Q: The target is a bacterial NIPSNAP family protein: MIGSAQTAQQPPVEAPSPSLAKDSRCFELRTYYAAPGKLEELHARFRNHTMKLFKKHGMEVVGFWGPTDKDKGSENTLVYVMAFPSREARNKAWQAFAADPEWQAARKESEKNGRLAEKVDSVILKATDYATVK
The starting nanobody, numbered sequentially along its chain: EVKLVESGGGLVQPGGSLRLSCAASGSLLSFTLTGWYRQTPGKQRDLVADISTTDYPNYGDSVKGRFTISRDNTKNTVYLQMNSLKPEDTAVYYCYGENINLKRYWGQGTQVTVSS

Predicted complex (target, then binder):
Amino acid sequence: MIGSAQTAQQPPVEAPSPSLAKDSRCFELRTYYAAPGKLEELHARFRNHTMKLFKKHGMEVVGFWGPTDKDKGSENTLVYVMAFPSREARNKAWQAFAADPEWQAARKESEKNGRLAEKVDSVILKATDYATVK
Amino acid sequence: EVKLVESGGGLVQPGGSLRLSCAASGSLLSFTLTGWYRQTPGKQRDLVADISTTDYPNYGDSVKGRFTISRDNTKNTVYLQMNSLKPEDTAVYYCYGENINLKRYWGQGTQVTVSS
């Protein structure tokens, strides 16, 4: 169960932890960094448009969060986790979401005065073998 | 890493036409938005045209009615048809793509010169 540290002078760069559940779904952690002064507009787009579109496209959300400490991004950061049956399903779902004219219209209207988010970090995850949600 | 390569630039007389092409090294469908910007020396890049994955185009005011953006997913290529060219269209034209994570990709640029 101990990871890559036992096998080489350097750990293998691509060896995942053996503590990840083999039966895990594909999870995706997305971190949005809002453009200066745009965090509340970004939240509004999620509240009024994006959540409905996630539901429309069968994209399950585990949760949405924001940091509370200023030095941890409370003024510009939105974090959420999604679950998909597989990496392939994740890719297809995002492709369908991005192609949806309802999404295109919402993005165009909400961003007529500039982008709401400057960057999105995405990390694909598996649940650990001790997690309740897999 | 996705790479964008422009072609089709060159020297043209006023009133002439050019067609720019932008080939993507990966699938064009990895972008949610693709298009063209242009830049003259000493100025910021200005939007010329972009197109969504549903083929919804958007044009800068100075090119509306003269330029047409399109894409061919089977060739992983975005096109810009430029008609009725004017000397003020002289610039370096950059292909542009953006993915679902808002990561931006730029081509190396192709020069378009409209002789005055």

A: All structures and binding effects here are computed, not measured.

Q: The first candidate changes binder Pro57 to Thr in CDR2. How should it rank against the starting design?

A: Above it, in predicted binding. Pro57 has no steady target contact, and Thr57 only grazes target Lys108, while binder Arg104 gains packing against target Arg115. So little direct contact suggests that the benefit comes from freeing the backbone of proline's ring. This candidate becomes the parent, the design on which further substitutions are made.

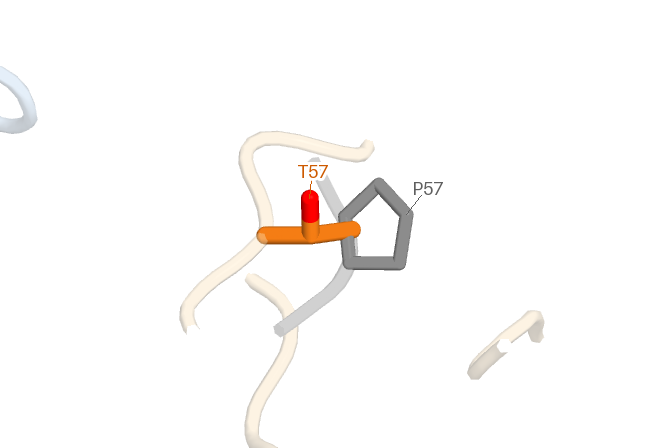
Pro57 to Thr, with no target residue near enough to draw; close-ups show old side chains in gray, new ones in orange and target residues in blue. In every panel, a dashed line is a polar contact in that particular model; the text follows the consensus of the predictions, so the two can differ.

Q: Does changing Thr54 to His in CDR2 and Asn101 to Trp in CDR3 gain or lose affinity?

A: It loses a great deal of predicted affinity. In the parent, Thr54 hydrogen-bonds to target Gln104 and the Ala99 backbone, and Asn101 to target Arg30. With both enlarged, no reliable pose emerges. The rings may not fit this arrangement, but neither can be blamed alone.

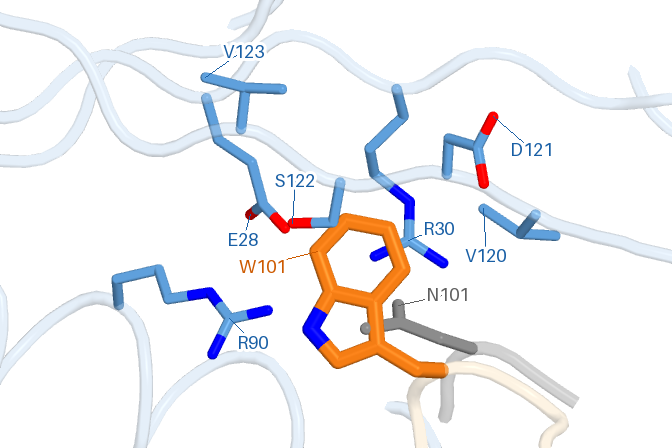
Asn101 to Trp, laid onto the parent's pose near target Arg30, Arg90 and Val120.

Q: Would you keep or drop a candidate with Ser52 to Phe in CDR2 and Asn101 to Trp?

A: Keep it; predicted binding improves. Ser52 contacts only target Gln104, whereas Phe52 lies against Gln104, Arg107 and Lys108, whose long side chains can cushion a ring. Position 101 trades its bond to target Arg30 for packing on helical Arg90, Asn91 and Trp94. The pose shifts, bringing binder Thr53 into a hydrogen bond with target Gln104 and moving Thr54 from target Ala99 to Pro101. The pair shares the credit and enters the parent.

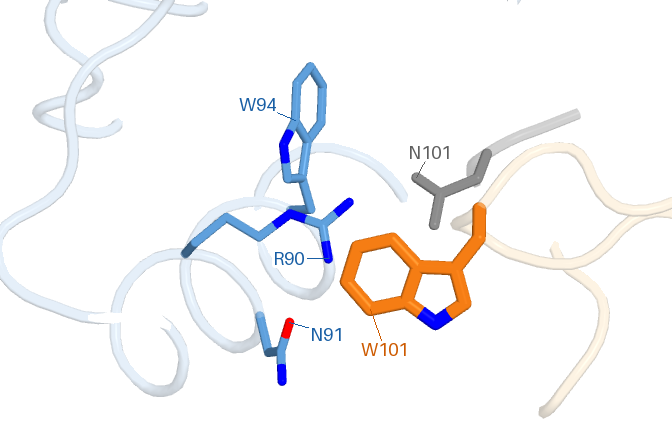
Asn101 to Trp beside target Arg90, Asn91 and Trp94, with the old binder laid onto the new pose.

Q: Do Ile100 to Leu and Arg104 to His, both in CDR3, make this a better binder?

A: No, a far worse one in the prediction, with no trustworthy pose. The parent's Ile100 rests on target Gln95 and Ala98, where leucine's different branching may fit poorly. Binder Arg104 sits near the like charge of target Arg115, but any relief from removing it is not apparent here.

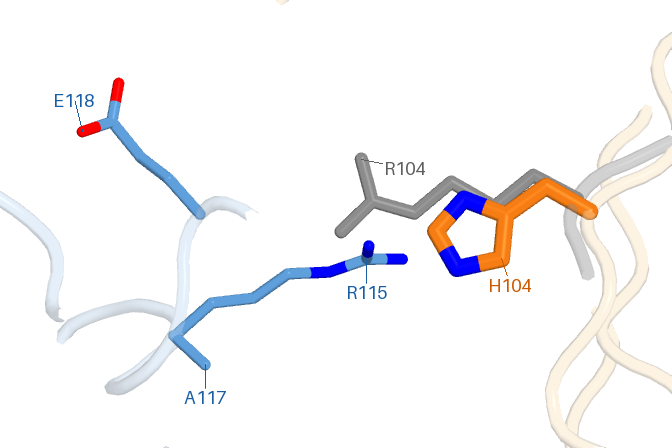
Arg104 to His, laid onto the parent's pose near target Arg115, Ala117 and Glu118.

Q: Is Thr54 to Glu with Ile100 to Phe an improvement or a regression?

A: A large predicted regression, and the placement becomes uncertain. Thr54 packs against target Pro101 and hydrogen-bonds to Gln104, so glutamate would bring a charge to an uncharged patch. Phenylalanine may also be too bulky for Ile100's place against target Gln95 and Ala98. Either could be responsible.

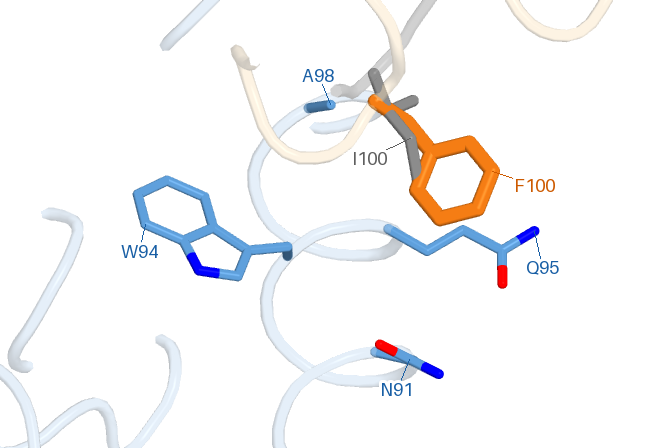
Ile100 to Phe beside target Trp94, Gln95 and Ala98.

Q: Where does Leu102 to Val with Arg104 to Met, both in CDR3, rank against the parent?

A: Far below it in predicted binding, without a dependable pose. Leu102 reaches Val120 on a target strand, and the shorter valine might fall short. Methionine removes the positive charge near target Arg115, yet the pair still fares badly.

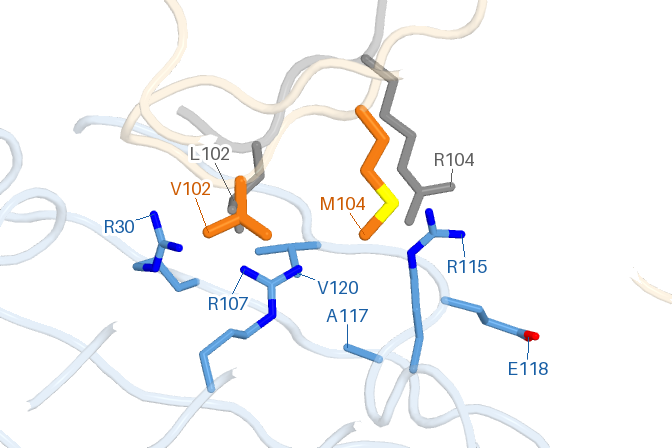
Leu102 to Val and Arg104 to Met near target Arg107, Arg115 and Val120.

Q: What happens to affinity with Asn58 to Lys in CDR2 and Glu98 to Asp in CDR3?

A: Predicted affinity falls sharply, and no convincing pose remains. Asn58 hydrogen-bonds to both the backbone and side chain of target Lys108, while Glu98 forms salt bridges with target Arg107 and Arg115. A new lysine would probably be repelled by this positive surface, and aspartate keeps the negative charge but may lack the reach.

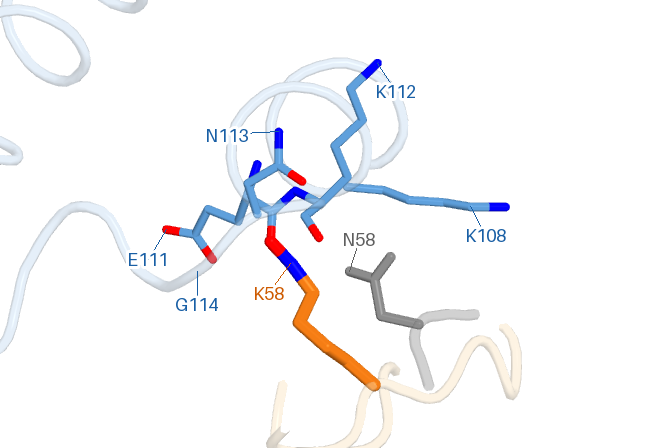
Asn58 to Lys near target Lys108, Glu111 and Lys112.

Q: Should a candidate with Tyr56 to Phe in CDR2 and Arg104 to Phe be kept?

A: Drop it; predicted binding suffers greatly. The parent's Tyr56 lies across target Gln104, Ala105 and Lys108, and binder Arg104 is near target Arg115. The candidate has no reliable pose in which to compare these contacts. Losing a hydroxyl is the milder change, so suspicion leans toward position 104.

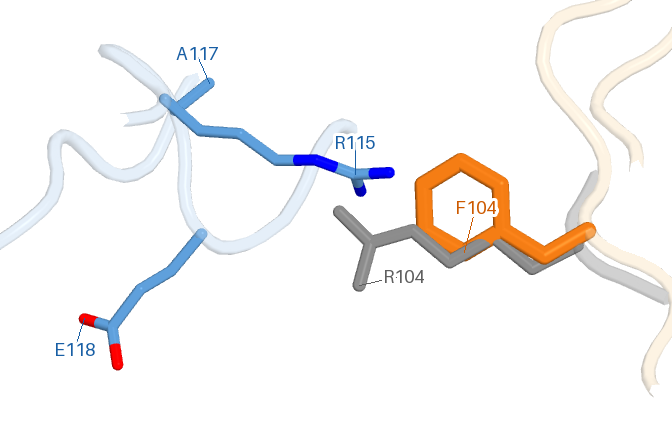
Arg104 to Phe, laid onto the parent's pose near target Arg115, Ala117 and Glu118.

Q: Does Tyr56 to Phe with Thr57 to Val give a better binder?

A: No, it is predicted to be about the same. Phe56 covers the same target residues as tyrosine, and Val57 retains the backbone hydrogen bond that Thr57 now makes to target Lys108, though binder Thr32 loses touch with target Ala98. Neither hydroxyl seems essential, which further implicates Phe104 in the previous candidate. The parent stays.

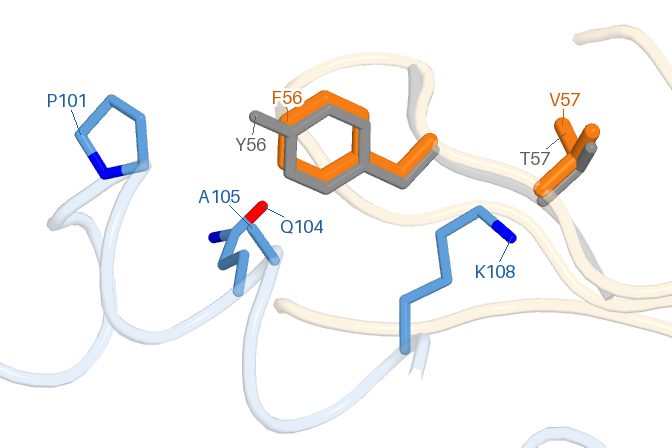
Tyr56 to Phe and Thr57 to Val beside target Gln104, Ala105 and Lys108.

Q: Is Phe52 to Ser with Thr53 to Asn, both in CDR2, a step forward or back?

A: A step back in predicted binding. Phe52's packing on target Gln104, Arg107 and Lys108 goes, as does Thr53's bond to Gln104. The binder adopts a different pose, with Ser52 hydrogen-bonding to target Asp121 and Asn53 contacting Lys119, Val120 and Asp121. The original pair probably helps hold CDR2 on the helix.

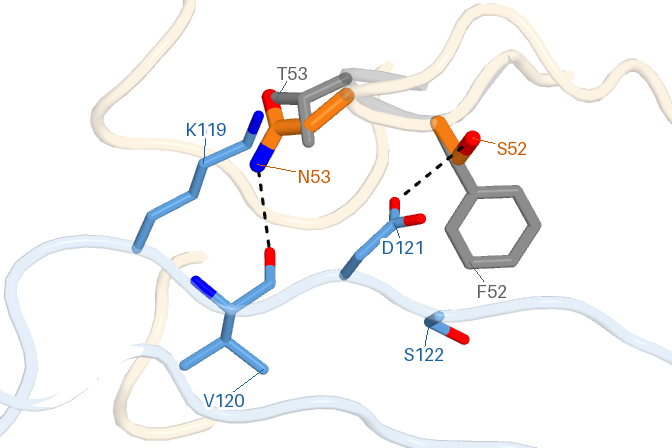
Phe52 to Ser and Thr53 to Asn near target Lys119, Val120 and Asp121, with the old binder laid onto the new pose.

Q: How should Tyr56 to Asp with Arg104 to Asn be ranked?

A: Far below the parent, by prediction. Asp56 has no steady contact where the ring covered target Gln104, Ala105 and Lys108. Binder Asn104 does hydrogen-bond to the target backbone at Ala117, Glu118 and Val120, but the pose shifts, Phe52 leaves target Arg107 and Lys108, and Thr53 loses target Gln104. The new bonds apparently cannot repay the loss of CDR2's grip.

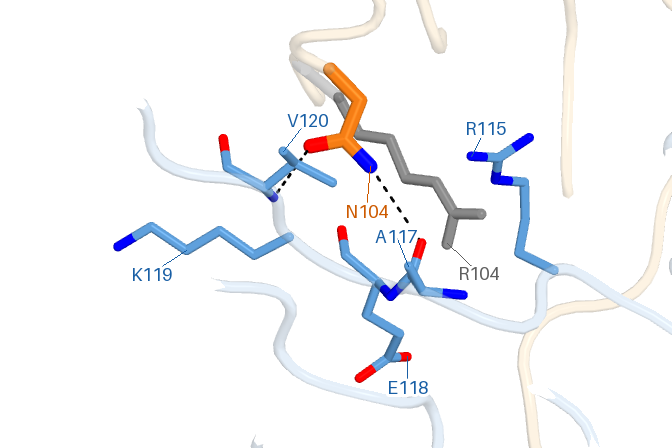
Arg104 to Asn near target Ala117, Glu118 and Val120, with the old binder laid onto the new pose.

Q: Does Thr54 to His on its own gain or lose affinity?

A: It gains predicted affinity and joins the parent. His54 preserves the packing on target Pro101 and Gln104 and the backbone bond to Gln104. It exchanges threonine's side-chain bond to Gln104 for one to the target's Ala99 backbone, which the longer histidine can plausibly reach better. His54 and Trp101 fared badly together while position 52 was serine, so their value seems to depend on Phe52 and the shifted pose.

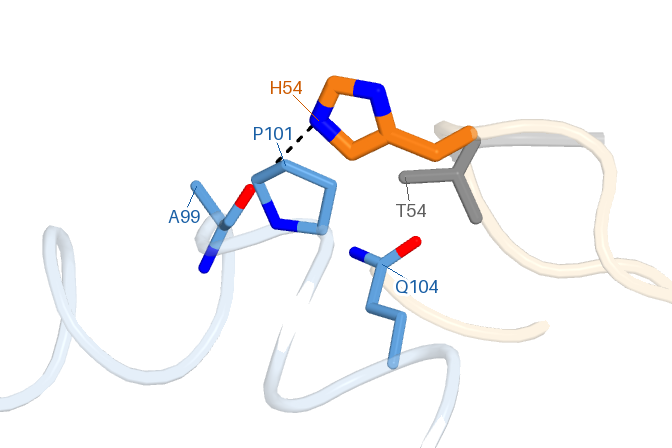
Thr54 to His beside target Ala99, Pro101 and Gln104.

Q: Would you keep Thr34 to Val in CDR1 together with Ile100 to Pro?

A: Yes; predicted binding improves, and both enter the parent. Neither residue at position 34 makes steady target contact. Pro100 rests on target Gln95 and Ala98 as isoleucine does, and neighboring Trp101 gains a hydrogen bond to the target's Asn91 backbone. Proline may hold CDR3 in a useful shape, although Val34 could contribute indirectly.

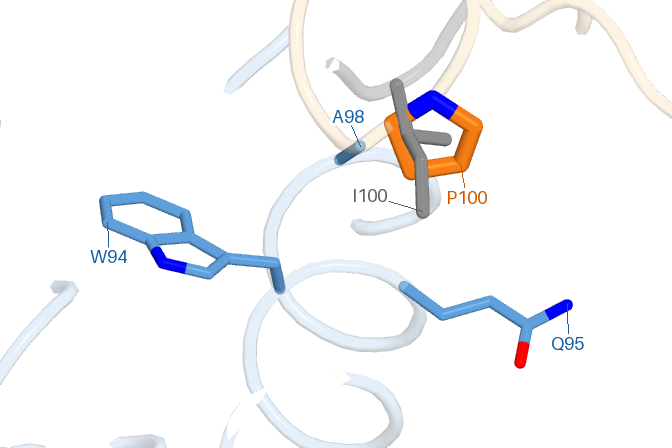
Ile100 to Pro beside target Trp94, Gln95 and Ala98.

Q: Do Thr53 to Ser and Glu98 to Val improve the binder?

A: No, they make it far worse in the prediction, leaving its position unresolved. Serine could in principle keep Thr53's hydrogen bond to target Gln104, but valine cannot replace Glu98's salt bridges to target Arg107 and Arg115. The lost charge is the likelier cause, though it is not tested alone.

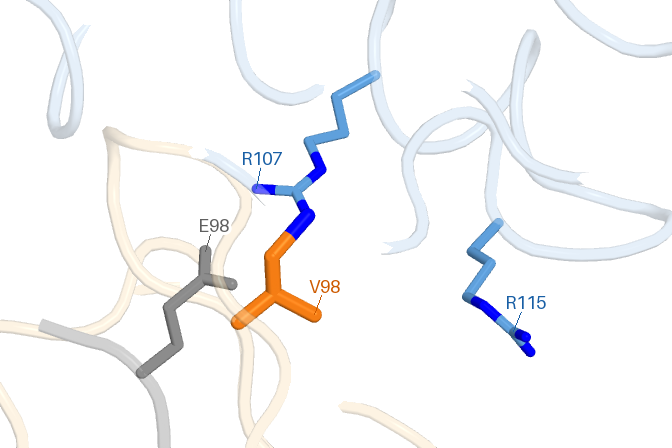
Glu98 to Val near target Arg107 and Arg115.

Q: Is Pro100 to Leu alone an improvement or a regression?

A: A large regression in predicted binding. Leu100 still touches target Gln95 but loses Ala98. Binder Trp101 also loses its bond to target Asn91, and Asn58 its bonds to target Lys108. Effects in both loops suggest that position 100 sets how the whole binder sits, and that leucine has the wrong shape.

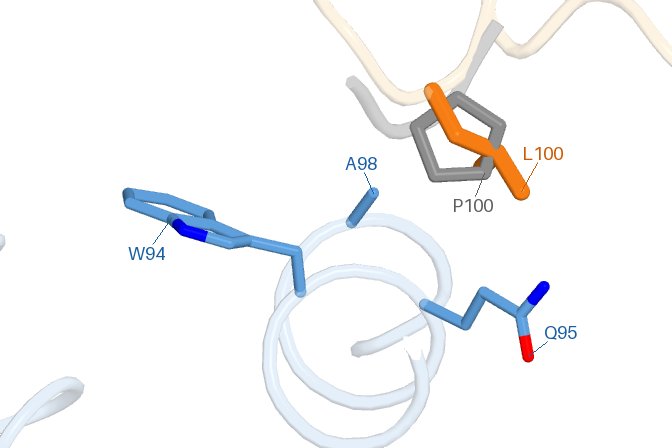
Pro100 to Leu beside target Trp94, Gln95 and Ala98.

Q: How does Asp55 to Asn in CDR2 with Tyr96 to Phe in CDR3 rank?

A: Above the parent in predicted binding, so both carry forward. Position 55 has no steady target contact before or after. Phe96 gives up tyrosine's faint contact with target Arg115, and binder Glu98 loses its salt bridge to that arginine. These contacts do not explain the gain.

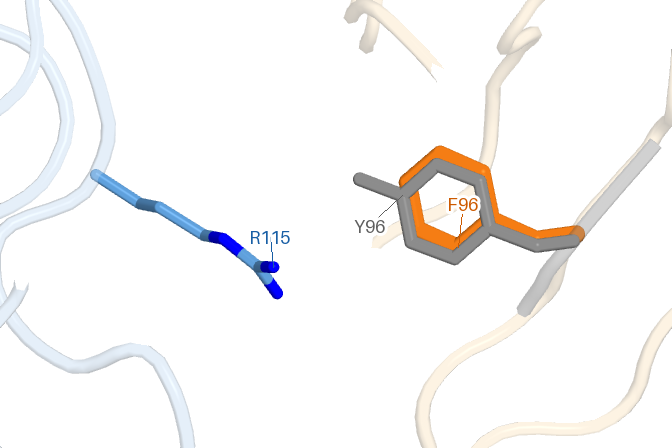
Tyr96 to Phe near target Arg115.

Q: Does Tyr59 to Phe in CDR2 gain or lose affinity?

A: Neither; predicted affinity is essentially conserved. Both rings only brush Lys112 in a target loop, so the hydroxyl appears to matter little. The parent keeps Tyr59.

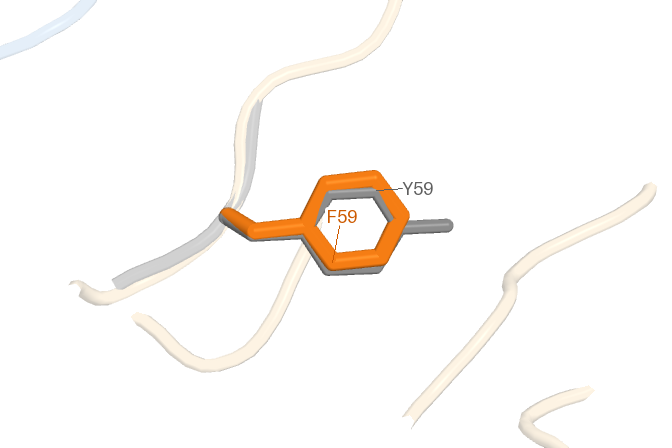
Tyr59 to Phe, with no target residue near enough to draw.

Q: Would you keep or drop Leu33 to Trp in CDR1 with Trp101 to Ser?

A: Drop it; predicted binding suffers badly, and no credible pose is found. Leu33 only skims target Arg107, and tryptophan might crowd that spot. Serine is too small to reproduce Trp101's packing on target Asn91 and Trp94, and probably cannot reach the Asn91 backbone either. The two effects cannot be separated.

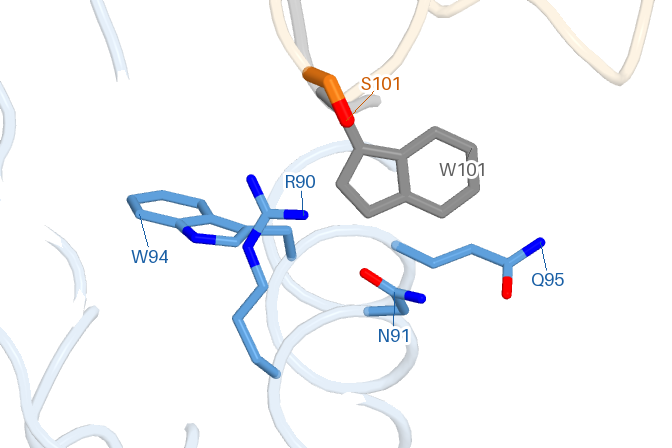
Trp101 to Ser, laid onto the parent's pose near target Arg90, Asn91 and Trp94.

Q: Which design is best overall?

A: The one carrying Thr34 to Val, Ser52 to Phe, Thr54 to His, Asp55 to Asn, Pro57 to Thr, Tyr96 to Phe, Ile100 to Pro and Asn101 to Trp. It is predicted to bind far better than the start, with a confidently modelled interface.

Its sequence is: EVKLVESGGGLVQPGGSLRLSCAASGSLLSFTLVGWYRQTPGKQRDLVADIFTHNYTNYGDSVKGRFTISRDNTKNTVYLQMNSLKPEDTAVYYCFGENPWLKRYWGQGTQVTVSS

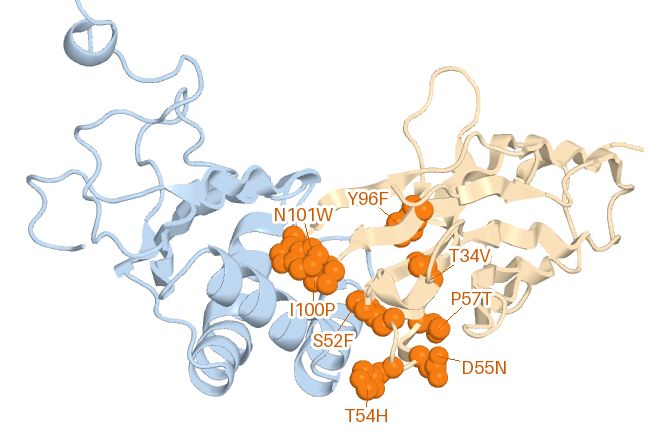
The final complex, with the target pale blue, the binder pale orange and side chains that differ from the start as orange spheres.

Q: What does this target want from a binder?

A: The predictions favor covering its helical surface from Asn91 to Lys108. In CDR2, that means aromatic rings at binder positions 52 and 56 against target Gln104 and Lys108, hydrogen bonds from Thr53, His54 and Asn58, and threonine or valine at 57, whose backbone bonds to Lys108. In CDR3, they favor Glu98 opposite target Arg107, compact Pro100 against Gln95 and Ala98, Trp101 against Asn91 and Trp94, and Leu102 reaching Val120.

They disfavor leucine at binder position 100 most directly. Evidence from paired substitutions also argues against phenylalanine there, shrinking the rings at 52, 56 or 101, shortening or neutralizing Glu98, and placing lysine at 58. Binder Arg104 looks unfavorable beside the target's arginines, yet every candidate replacing it is predicted to bind far worse. Each also carries a second substitution, so keeping it is the cautious choice.